Reading a nanobody interface with a probable subtilase-type protease inhibitor

The target is a probable subtilase-type protease inhibitor, or one domain of it: MLRRSAAISAATLLCLAGAAGTAEAGSTSLYAPSAVVLSVGKGTDSGAFTVLRAATLSCMPGPSGTHPAPKAACAELKAGFAGGGFEGLLASPNPDRACPQHFDPVTVTLDGVWEGTRTSWQYTFSNACVMGVTLNGGEAFAF

The starting binder is a nanobody: EVQLVESGGGLVQAGGSLRLSCVASGITSSVNNMAWYRQPPGNERDWVATINGVFIDYADSVKGRFTVSRDNAKNTLYLQMNSLEPEDTATYYCWDLRRDIWGQGTLVTVSS

Backbone model:
């Protein structure tokens, strides 16, 4: 009568992984979820943005979702995540990969949870050529 | 290794049409990120068009006359060129943005 109540409370608080764990040996762990909605569209932020496509992506647990290449997208996002955002996806300028200078903006967004933290990130490119070059032909927003 | 081969160039009269093809050989990309550039004789390469996922964009000088399309099953990018003008004379190149590789080009000559 004395044992279960106290032990269950302490063990539940220390070893909780969102669901009840089974045996023992540190097998129950908390995971840091990574699950986001990605979108691509025309325009800039703030109401001028028309979403053309969106995809769900779960990387932990995962990879899964409606994204056409979830394994590659998750690997790319994991590698590009730094400082609370995904600026690591953005290539440095390369003059040998020059794009035209016209302004027909395209925007990508990422919203959800990344490594346990509520995350919202977006980036606007001056045109679709600049998007392709700056994302280095990456998979995450190529749907 | 991936290689791009352009074809379909040639001599055409002003007002005529040509269809260029760019065939990617080797590993198939899961990404539709390609572009057309052209280099007029003695000049720098100029951007013509981009297809990047759902986005298709054209240079003002070709808009309404040129159309880009892609057949992913055949790993082929197309450029349909209508209402050709002498200033469209150039070597046309396709560019794979993901792999950062260029084809060798196909010459288009538009005569008056």
């Amino acid at each position: 009568m004395l044992r279960r109540s106290a032990a269950i409370s302490a063990a539940t608080l220390l070893c909780l992984a969102g669901a009840a764990g089974t045996a023992e040996a540190g097998s129950t762990s908390l995971y840091a979820p990574s699950a986001v909605v990605l979108s691509v569209g025309k325009g800039t932020d703030s109401g001028a943005f028309t979403v053309l496509r969106a995809a769900t992506l779960s990387c932990m647990p995962g990879p899964s979702g409606t994204h056409p290449a979830p394994k590659a997208a998750c690997a790319e996002l994991k590698a590009g995540f730094a400082g609370g955002g995904f600026e690591g996806l953005l290539a440095s300028p390369n003059p040998d990969r020059a794009c035209p200078q016209h302004f027909d903006p395209v925007t990508v967004t990422l919203d959800g949870v990344w490594e346990g933290t509520r995350t919202s990130w977006q980036y606007t490119f001056s045109n679709a050529c600049v998007m392709g070059v700056t994302l280095n032909g990456g998979e995450a927003f190529a749907f | 290794e991936v290689q791009l081969v352009e074809s379909g160039g040639g001599l055409v009269q002003a007002g005529g049409s040509l269809r260029l093809s760019c065939v990617a050989s080797g590993i198939t990309s899961s990404v539709n990120n390609m572009a057309w550039y052209r280099q007029p004789p003695g000049n720098e390469r100029d951007w013509v068009a981009t297809i990047n996922g759902v986005f298709i964009d054209y240079a003002d000088s070709v808009k309404g006359r040129f159309t880009v399309s892609r057949d992913n099953a055949k790993n082929t990018l197309y450029l349909q060129m209508n209402s050709l003008e002498p200033e469209d004379t150039a070597t046309y190149y396709c560019w794979d943005l993901r792999r950062d590789i260029w084809g060798q080009g196909t010459l288009v000559t538009v005569s008056s």

The site spans a strand surface (V40, K42, L52, R53, V106), a loop from R97 to D104, a helix from A128 to V133, and the stretch just beyond. The binder's CDR2 sets V54 and F55 against the strands, N52 by the helix and D57 beside target H102. In CDR3, W95, L97 and D100 meet target R97, while R98 pairs with target E139. Framework residues Y37 and W47 rest on the loop.

All structures here are computed, and every verdict rests on a prediction about the interface, not on a measured affinity. Residues are numbered sequentially along each chain, without an antibody numbering scheme. Every swap is in the binder, and each mutant is compared with the parent sequence, meaning the best design so far.

1. What happens when T28S in CDR1 is combined with D57S in CDR2? Predicted affinity decreases sharply. T28 has no lasting contact with the target, whereas D57 hydrogen-bonds to target H102, despite lying near the like charge of target D104. The mutant cannot be placed on the target with confidence, so its contacts are unknown. Serine may be too short to reach H102, but the effects of the two swaps cannot be separated. The starting design remains the parent sequence.

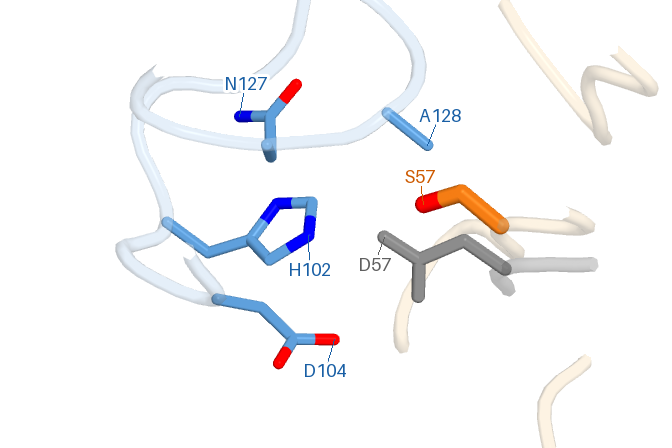
The D57S swap near target H102, D104, N127 and A128, with the old side chain in gray, the new one in orange and target residues in blue. The close-ups each come from a single predicted structure, whose polar contacts are dashed; the text counts only contacts that most of the models share.

2. How does the single CDR1 swap V31I fare? It is computed to be unfavorable. V31 makes no consistent contact with the target, and the mutant has no dependable modelled position, so contacts do not explain the result. The extra carbon might disturb the shape of CDR1, though that is conjecture. V31 stays.

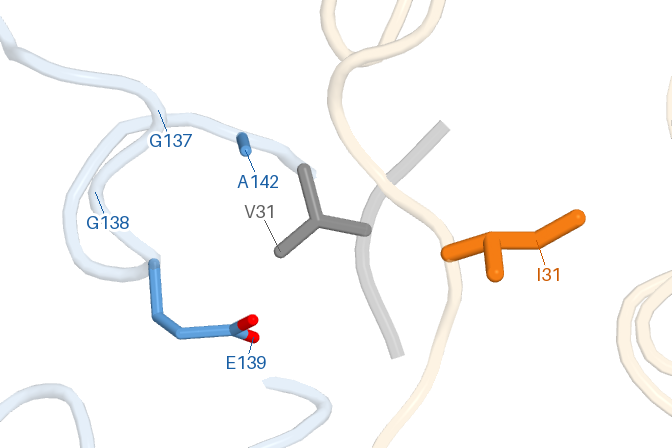
The V31I swap with target G137, G138, E139 and A142.

3. What do F55L and D57E do together in CDR2? The pair is predicted to boost binding. Leucine keeps the phenylalanine's contacts with target V40, V106, A128 and M131, while giving up G41, K42 and L52. Glutamate retains the hydrogen bond to target H102 and still lies near D104, but it also forms a salt bridge with K42, leans on A128 and hydrogen-bonds to that residue's backbone. Elsewhere, binder N33 gains a hydrogen bond to the backbone of target G137. The longer acid plausibly reaches partners that aspartate cannot, although neither swap can be credited alone. This mutant becomes the parent sequence.

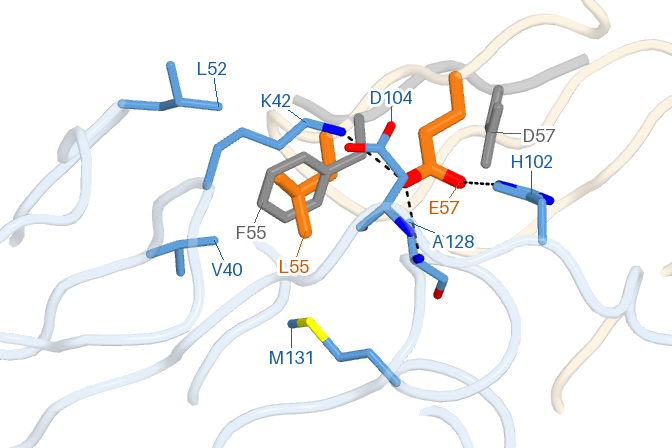
The F55L and D57E swaps among target V40, K42, L52, H102, D104, A128 and M131.

4. What follows from S30N in CDR1? Predicted affinity is essentially unchanged. Serine has no regular partner on the target, and asparagine adds a hydrogen bond to target E139. Such a bond at the edge of an interface may do little more than replace one with water. The swap is not carried forward.

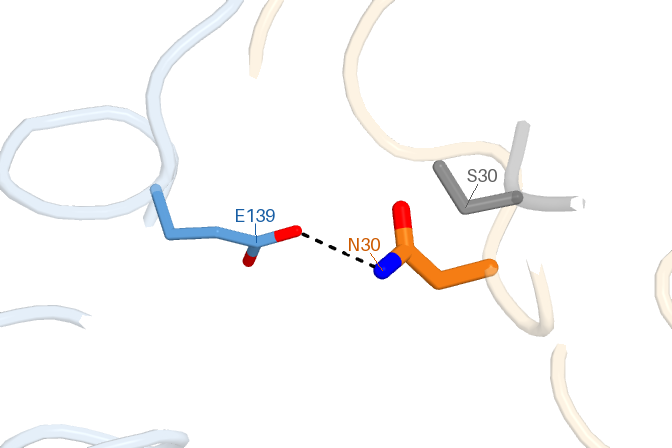
The S30N swap beside target E139.

5. How does the model treat N32Y in CDR1 together with N52T in CDR2? It finds the mutant far less likely to bind. N32 only grazes target E139, and the tyrosine settles against A142. Threonine preserves the hydrogen bond from position 52 to the backbone of target A128 and adds contact with G132. However, binder N33 loses its bond to target G137, and binder V54 parts from target L52. The ring or the branched threonine may push neighboring residues out of place; the pair does not reveal which. Both swaps are dropped.

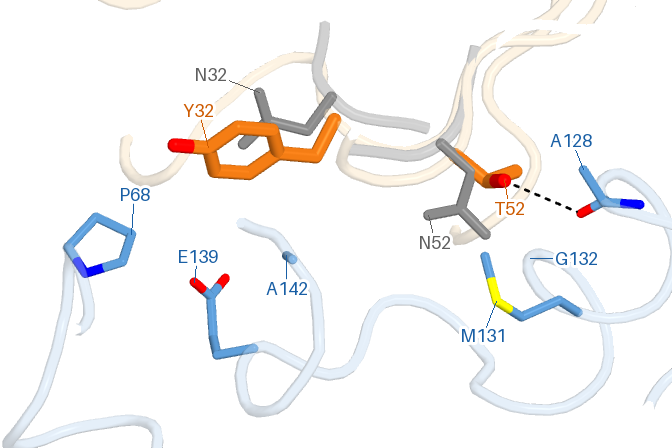
The N52T and N32Y swaps with target P68, A128, M131, G132, E139 and A142.

6. What is the effect of R98N alone in CDR3? It is expected to hurt binding. Arginine lies against target G137 and forms a salt bridge with E139. The shorter, neutral asparagine keeps only the G137 contact, and binder V54 also loses touch with target L52. In this setting, the likely cost is a charge pair surrendered with nothing to replace it. The parent sequence keeps R98.

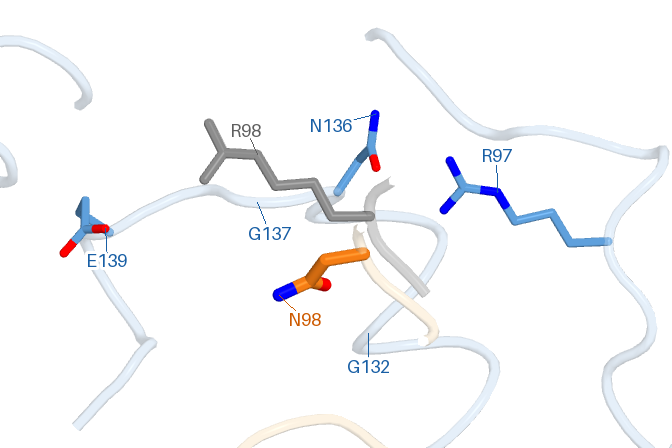
The R98N swap near target R97, G132, N136, G137 and E139.

7. What comes of pairing L55F in CDR2 with D100S in CDR3? The combination is predicted to diminish binding. The restored phenylalanine adds target G41, K42 and L52 to the residues that leucine touches. Serine, like aspartate, rests against target R97, but it offers no negative charge to that arginine. Either swap could be responsible, and a broader footprint at position 55 evidently does not guarantee a better prediction. Neither is kept.

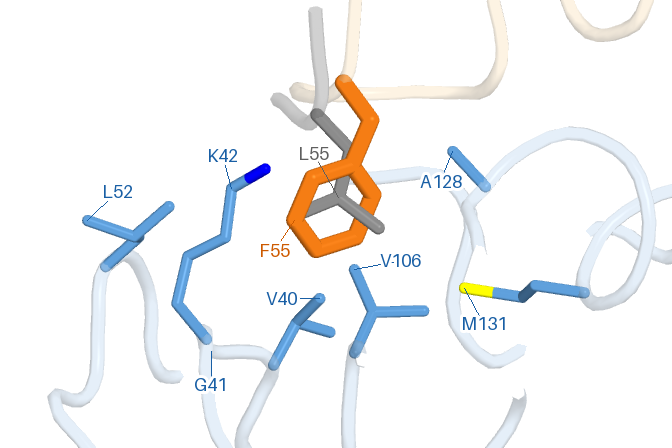
The L55F swap among target V40, G41, K42, L52, V106, A128 and M131.

8. Where do V54T in CDR2 and R98Q in CDR3 leave the design? Predicted affinity decreases. Threonine keeps the valine's main-chain hydrogen bond with target F143 but loses its side-chain contacts with L52 and R53. Glutamine stays against target G137 without the salt bridge to E139. Binder N52 picks up a backbone hydrogen bond to target R53 and contact with M131, while binder L55 pulls away from target V40 and M131. Looser nonpolar packing and the missing charge pair could each contribute. The parent sequence stands.

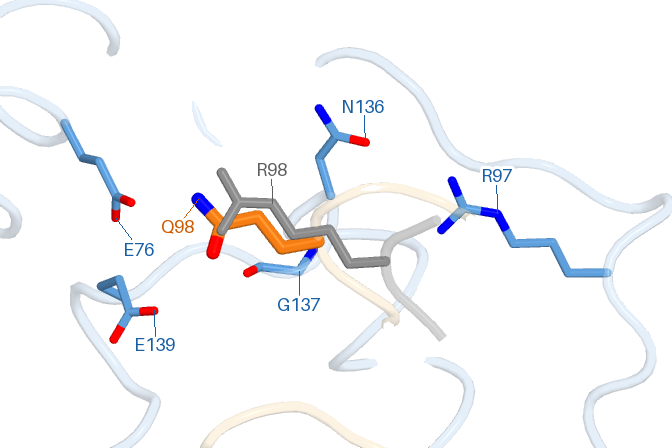
The R98Q swap with target E76, R97, N136, G137 and E139.

9. What about G53D in CDR2 with R98Y in CDR3? The pair is computed to be highly unfavorable. G53 just brushes target A142 and F143, and binder R98 has its contacts with G137 and E139. No reliable complex emerges for the mutant. Aspartate may crowd a spot that suits glycine, and tyrosine cannot form a salt bridge, but both explanations are inferences. The mutant is set aside.

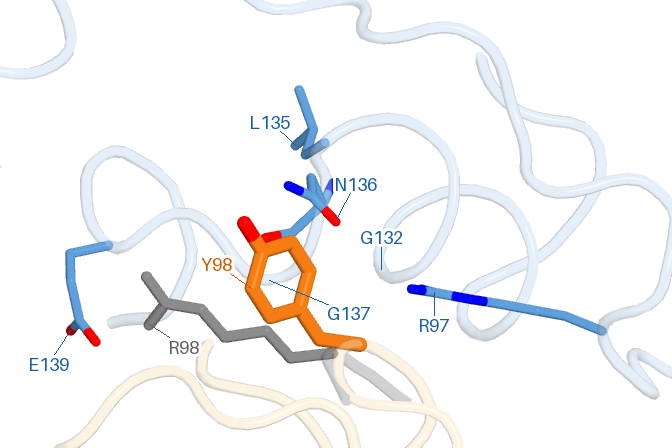
The R98Y swap, overlaid on the parent sequence's pose, with target R97, G132, L135, N136, G137 and E139.

10. What results when N52A in CDR2 accompanies R98N in CDR3? Predicted affinity increases. Alanine gives up the hydrogen bond to the backbone of target A128 and simply nestles against that residue. Binder N98 leaves target G137 and E139, touches N136, and hydrogen-bonds to the backbone of G132 and, through its own backbone, to target R97. Binder N33 loses its bond to target G137, and V54 loses target L52 and F143. This mutant differs from mutant 6 only by N52A, so alanine makes the difference when N98 is present. The smaller side chain may let the binder settle against the helix in a way that gives asparagine new partners. Both swaps enter the parent sequence.

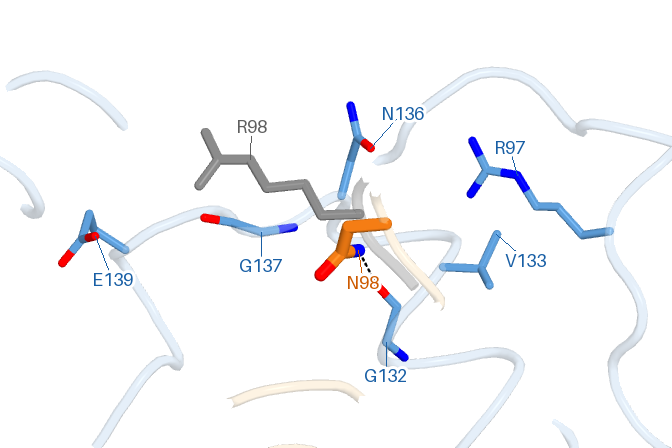
The R98N swap among target R97, G132, V133, N136, G137 and E139.

11. How does D100Y in CDR3 play out? It is expected to hurt binding severely. Aspartate sits against target R97, whereas tyrosine leaves it and makes only glancing contact with V133. Binder W95 loses target R97 and C99, and binder T50 loses A128. A large neutral ring seems a poor substitute for a small acid beside this arginine, and it apparently unsettles other parts of the interface. D100 is retained.

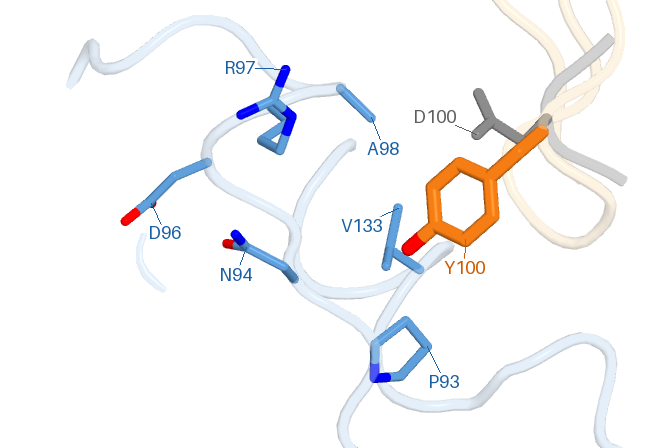
The D100Y swap with target P93, N94, D96, R97, A98 and V133.

12. What does E57V do in CDR2? By the model, it makes the design much less likely to bind. Glutamate forms the salt bridge with target K42, hydrogen-bonds to H102 and the A128 backbone, and lies against D104 and A128. With valine, no trustworthy placement is found. A short nonpolar side chain can supply none of those polar interactions, which probably outweighs any relief from repulsion by D104. E57 stays.

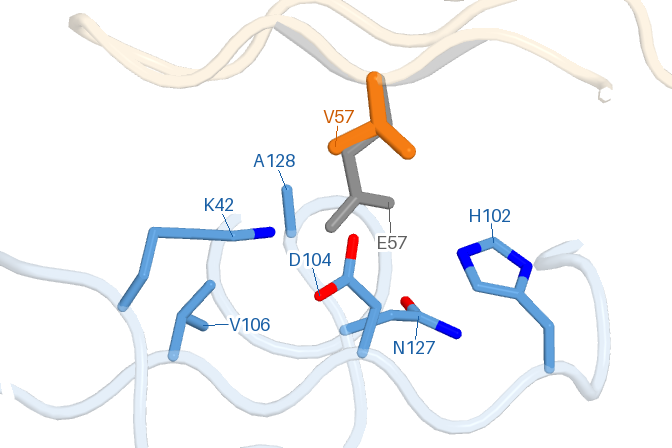
The E57V swap, superimposed on the parent sequence's pose, with target K42, H102, D104, V106, N127 and A128.

13. What is the outcome of E57Q in CDR2 plus D100I in CDR3? Predicted affinity decreases steeply. Glutamine keeps the contacts with target D104 and A128 and the bond to the A128 backbone. It turns the like-charge encounter with D104 into hydrogen bonding, but loses K42 and H102. Isoleucine scarcely reaches target R97, against which aspartate rests. Binder A52 also loses target A128, binder L97 loses its backbone bond to target R97, and binder W102 loses target A98. Each swap removes an acid from beside a basic residue, so either may account for the decline. Both are discarded.

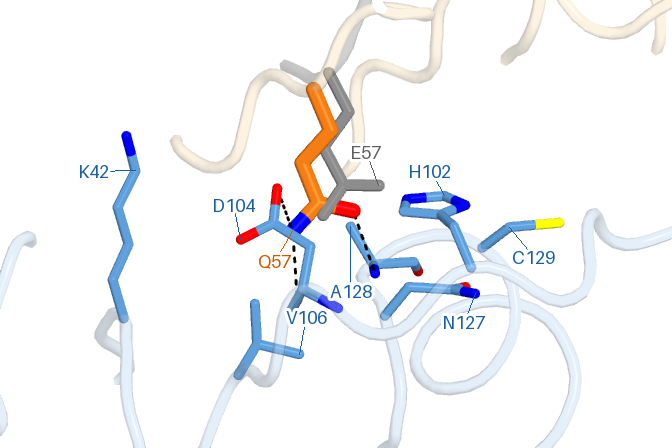
The E57Q swap among target K42, H102, D104, V106, N127, A128 and C129.

14. How does L55I in CDR2 compare with the parent sequence? It is computed to be favorable. Leucine at this stage touches target V40, K42, V106, A128 and M131, and isoleucine touches the same residues, so the contacts alone do not explain the gain. Branching closer to the backbone may fit this mostly nonpolar patch more snugly or steady the loop. I55 joins the parent sequence.

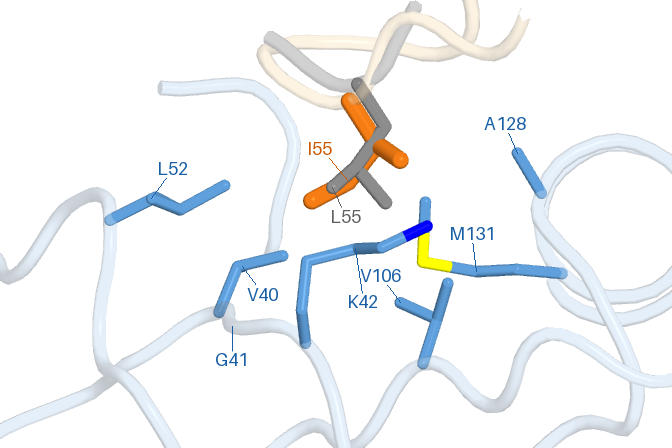
The L55I swap with target V40, G41, K42, L52, V106, A128 and M131.

15. What happens with N98R in CDR3, now that A52 and I55 are present? It is predicted to diminish binding greatly. Arginine keeps the backbone hydrogen bond to target R97 but trades the asparagine's bond to the G132 backbone for one to G137, which it also lies against. Binder W95 gains contact with target V133, yet the earlier salt bridge with E139 does not return. Read alongside mutants 6 and 10, this suggests that arginine suits the arrangement with N52 and asparagine suits the one with A52. N98 is kept.

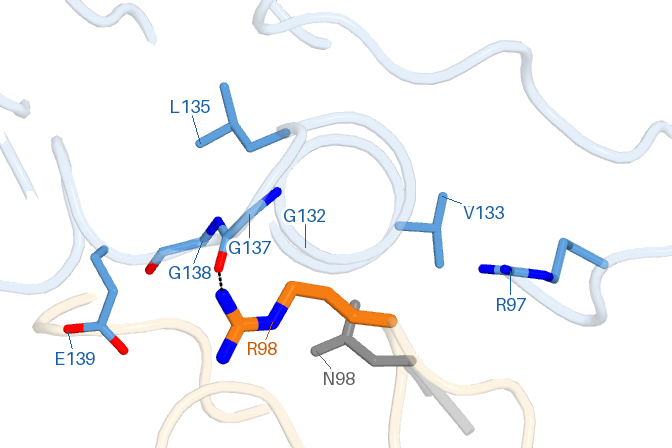
The N98R swap near target R97, G132, V133, L135, G137, G138 and E139.

16. How do V54L in CDR2 and D100E in CDR3 fare together? They are computed to be strongly unfavorable. Valine touches target V40 and R53, and leucine keeps only R53. Glutamate preserves the contact and the salt bridge that aspartate makes with target R97 in this parent sequence. Elsewhere, binder T50 loses target A128, I55 loses M131 and E57 no longer rests against D104. Losses clustered in CDR2 suggest that the larger leucine displaces the loop, but the longer acid cannot be cleared. Neither swap is adopted.

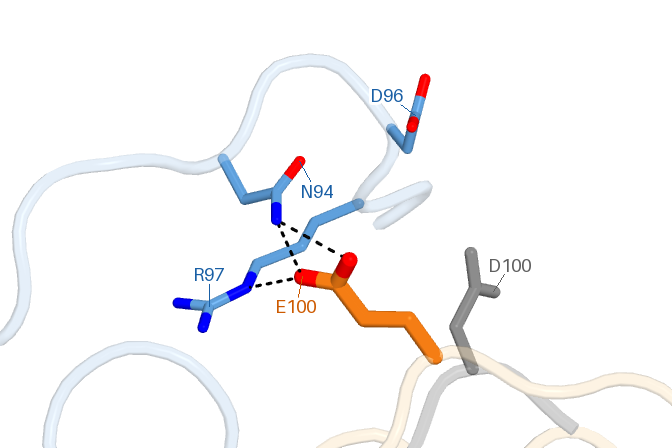
The D100E swap with target N94, D96 and R97.

The best design overall is mutant 14, which carries N52A, F55I, D57E and R98N relative to the start and is predicted to bind far better, with a confidently modelled interface. Its sequence is: EVQLVESGGGLVQAGGSLRLSCVASGITSSVNNMAWYRQPPGNERDWVATIAGVIIEYADSVKGRFTVSRDNAKNTLYLQMNSLEPEDTATYYCWDLNRDIWGQGTLVTVSS

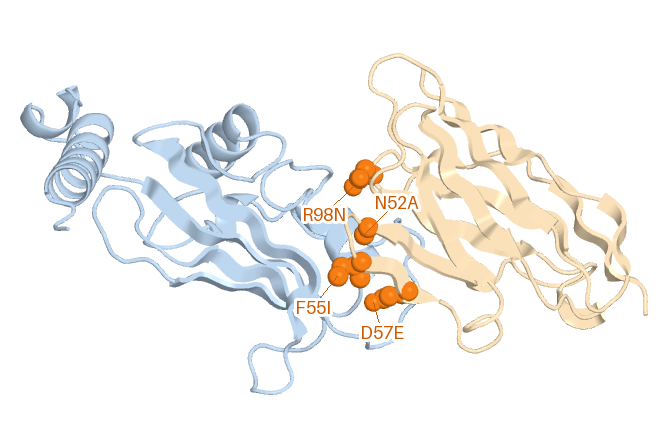
The whole final complex, with the target in pale blue, the binder in pale orange and the side chains that differ from the start as orange spheres.

The predictions favor a compact CDR2 fitted between the target's strands and helix. Binder position 55 does best with isoleucine against target V40, V106, A128 and M131, and position 57 with glutamate, whose length and charge suit target K42 and H102 despite nearby D104. Alanine at 52, against target A128, is favored in combination with asparagine at 98, which bonds to the backbone of target G132. In CDR3, the model prefers the small acid D100 beside target R97. Binder W95 and L97 cover the target's loop and helix, supported by T50 and framework Y37, W47 and W102, though none of these is varied.

The predictions argue against valine at 57, tyrosine at 100, isoleucine at 31, and arginine at 98 in the design with A52 and I55. They also lean toward keeping G53 and V54, with less certainty because these change only in paired swaps. Added contacts at the CDR1 edge bring no predicted gain in these mutants, and positions 52 and 98 are best chosen together.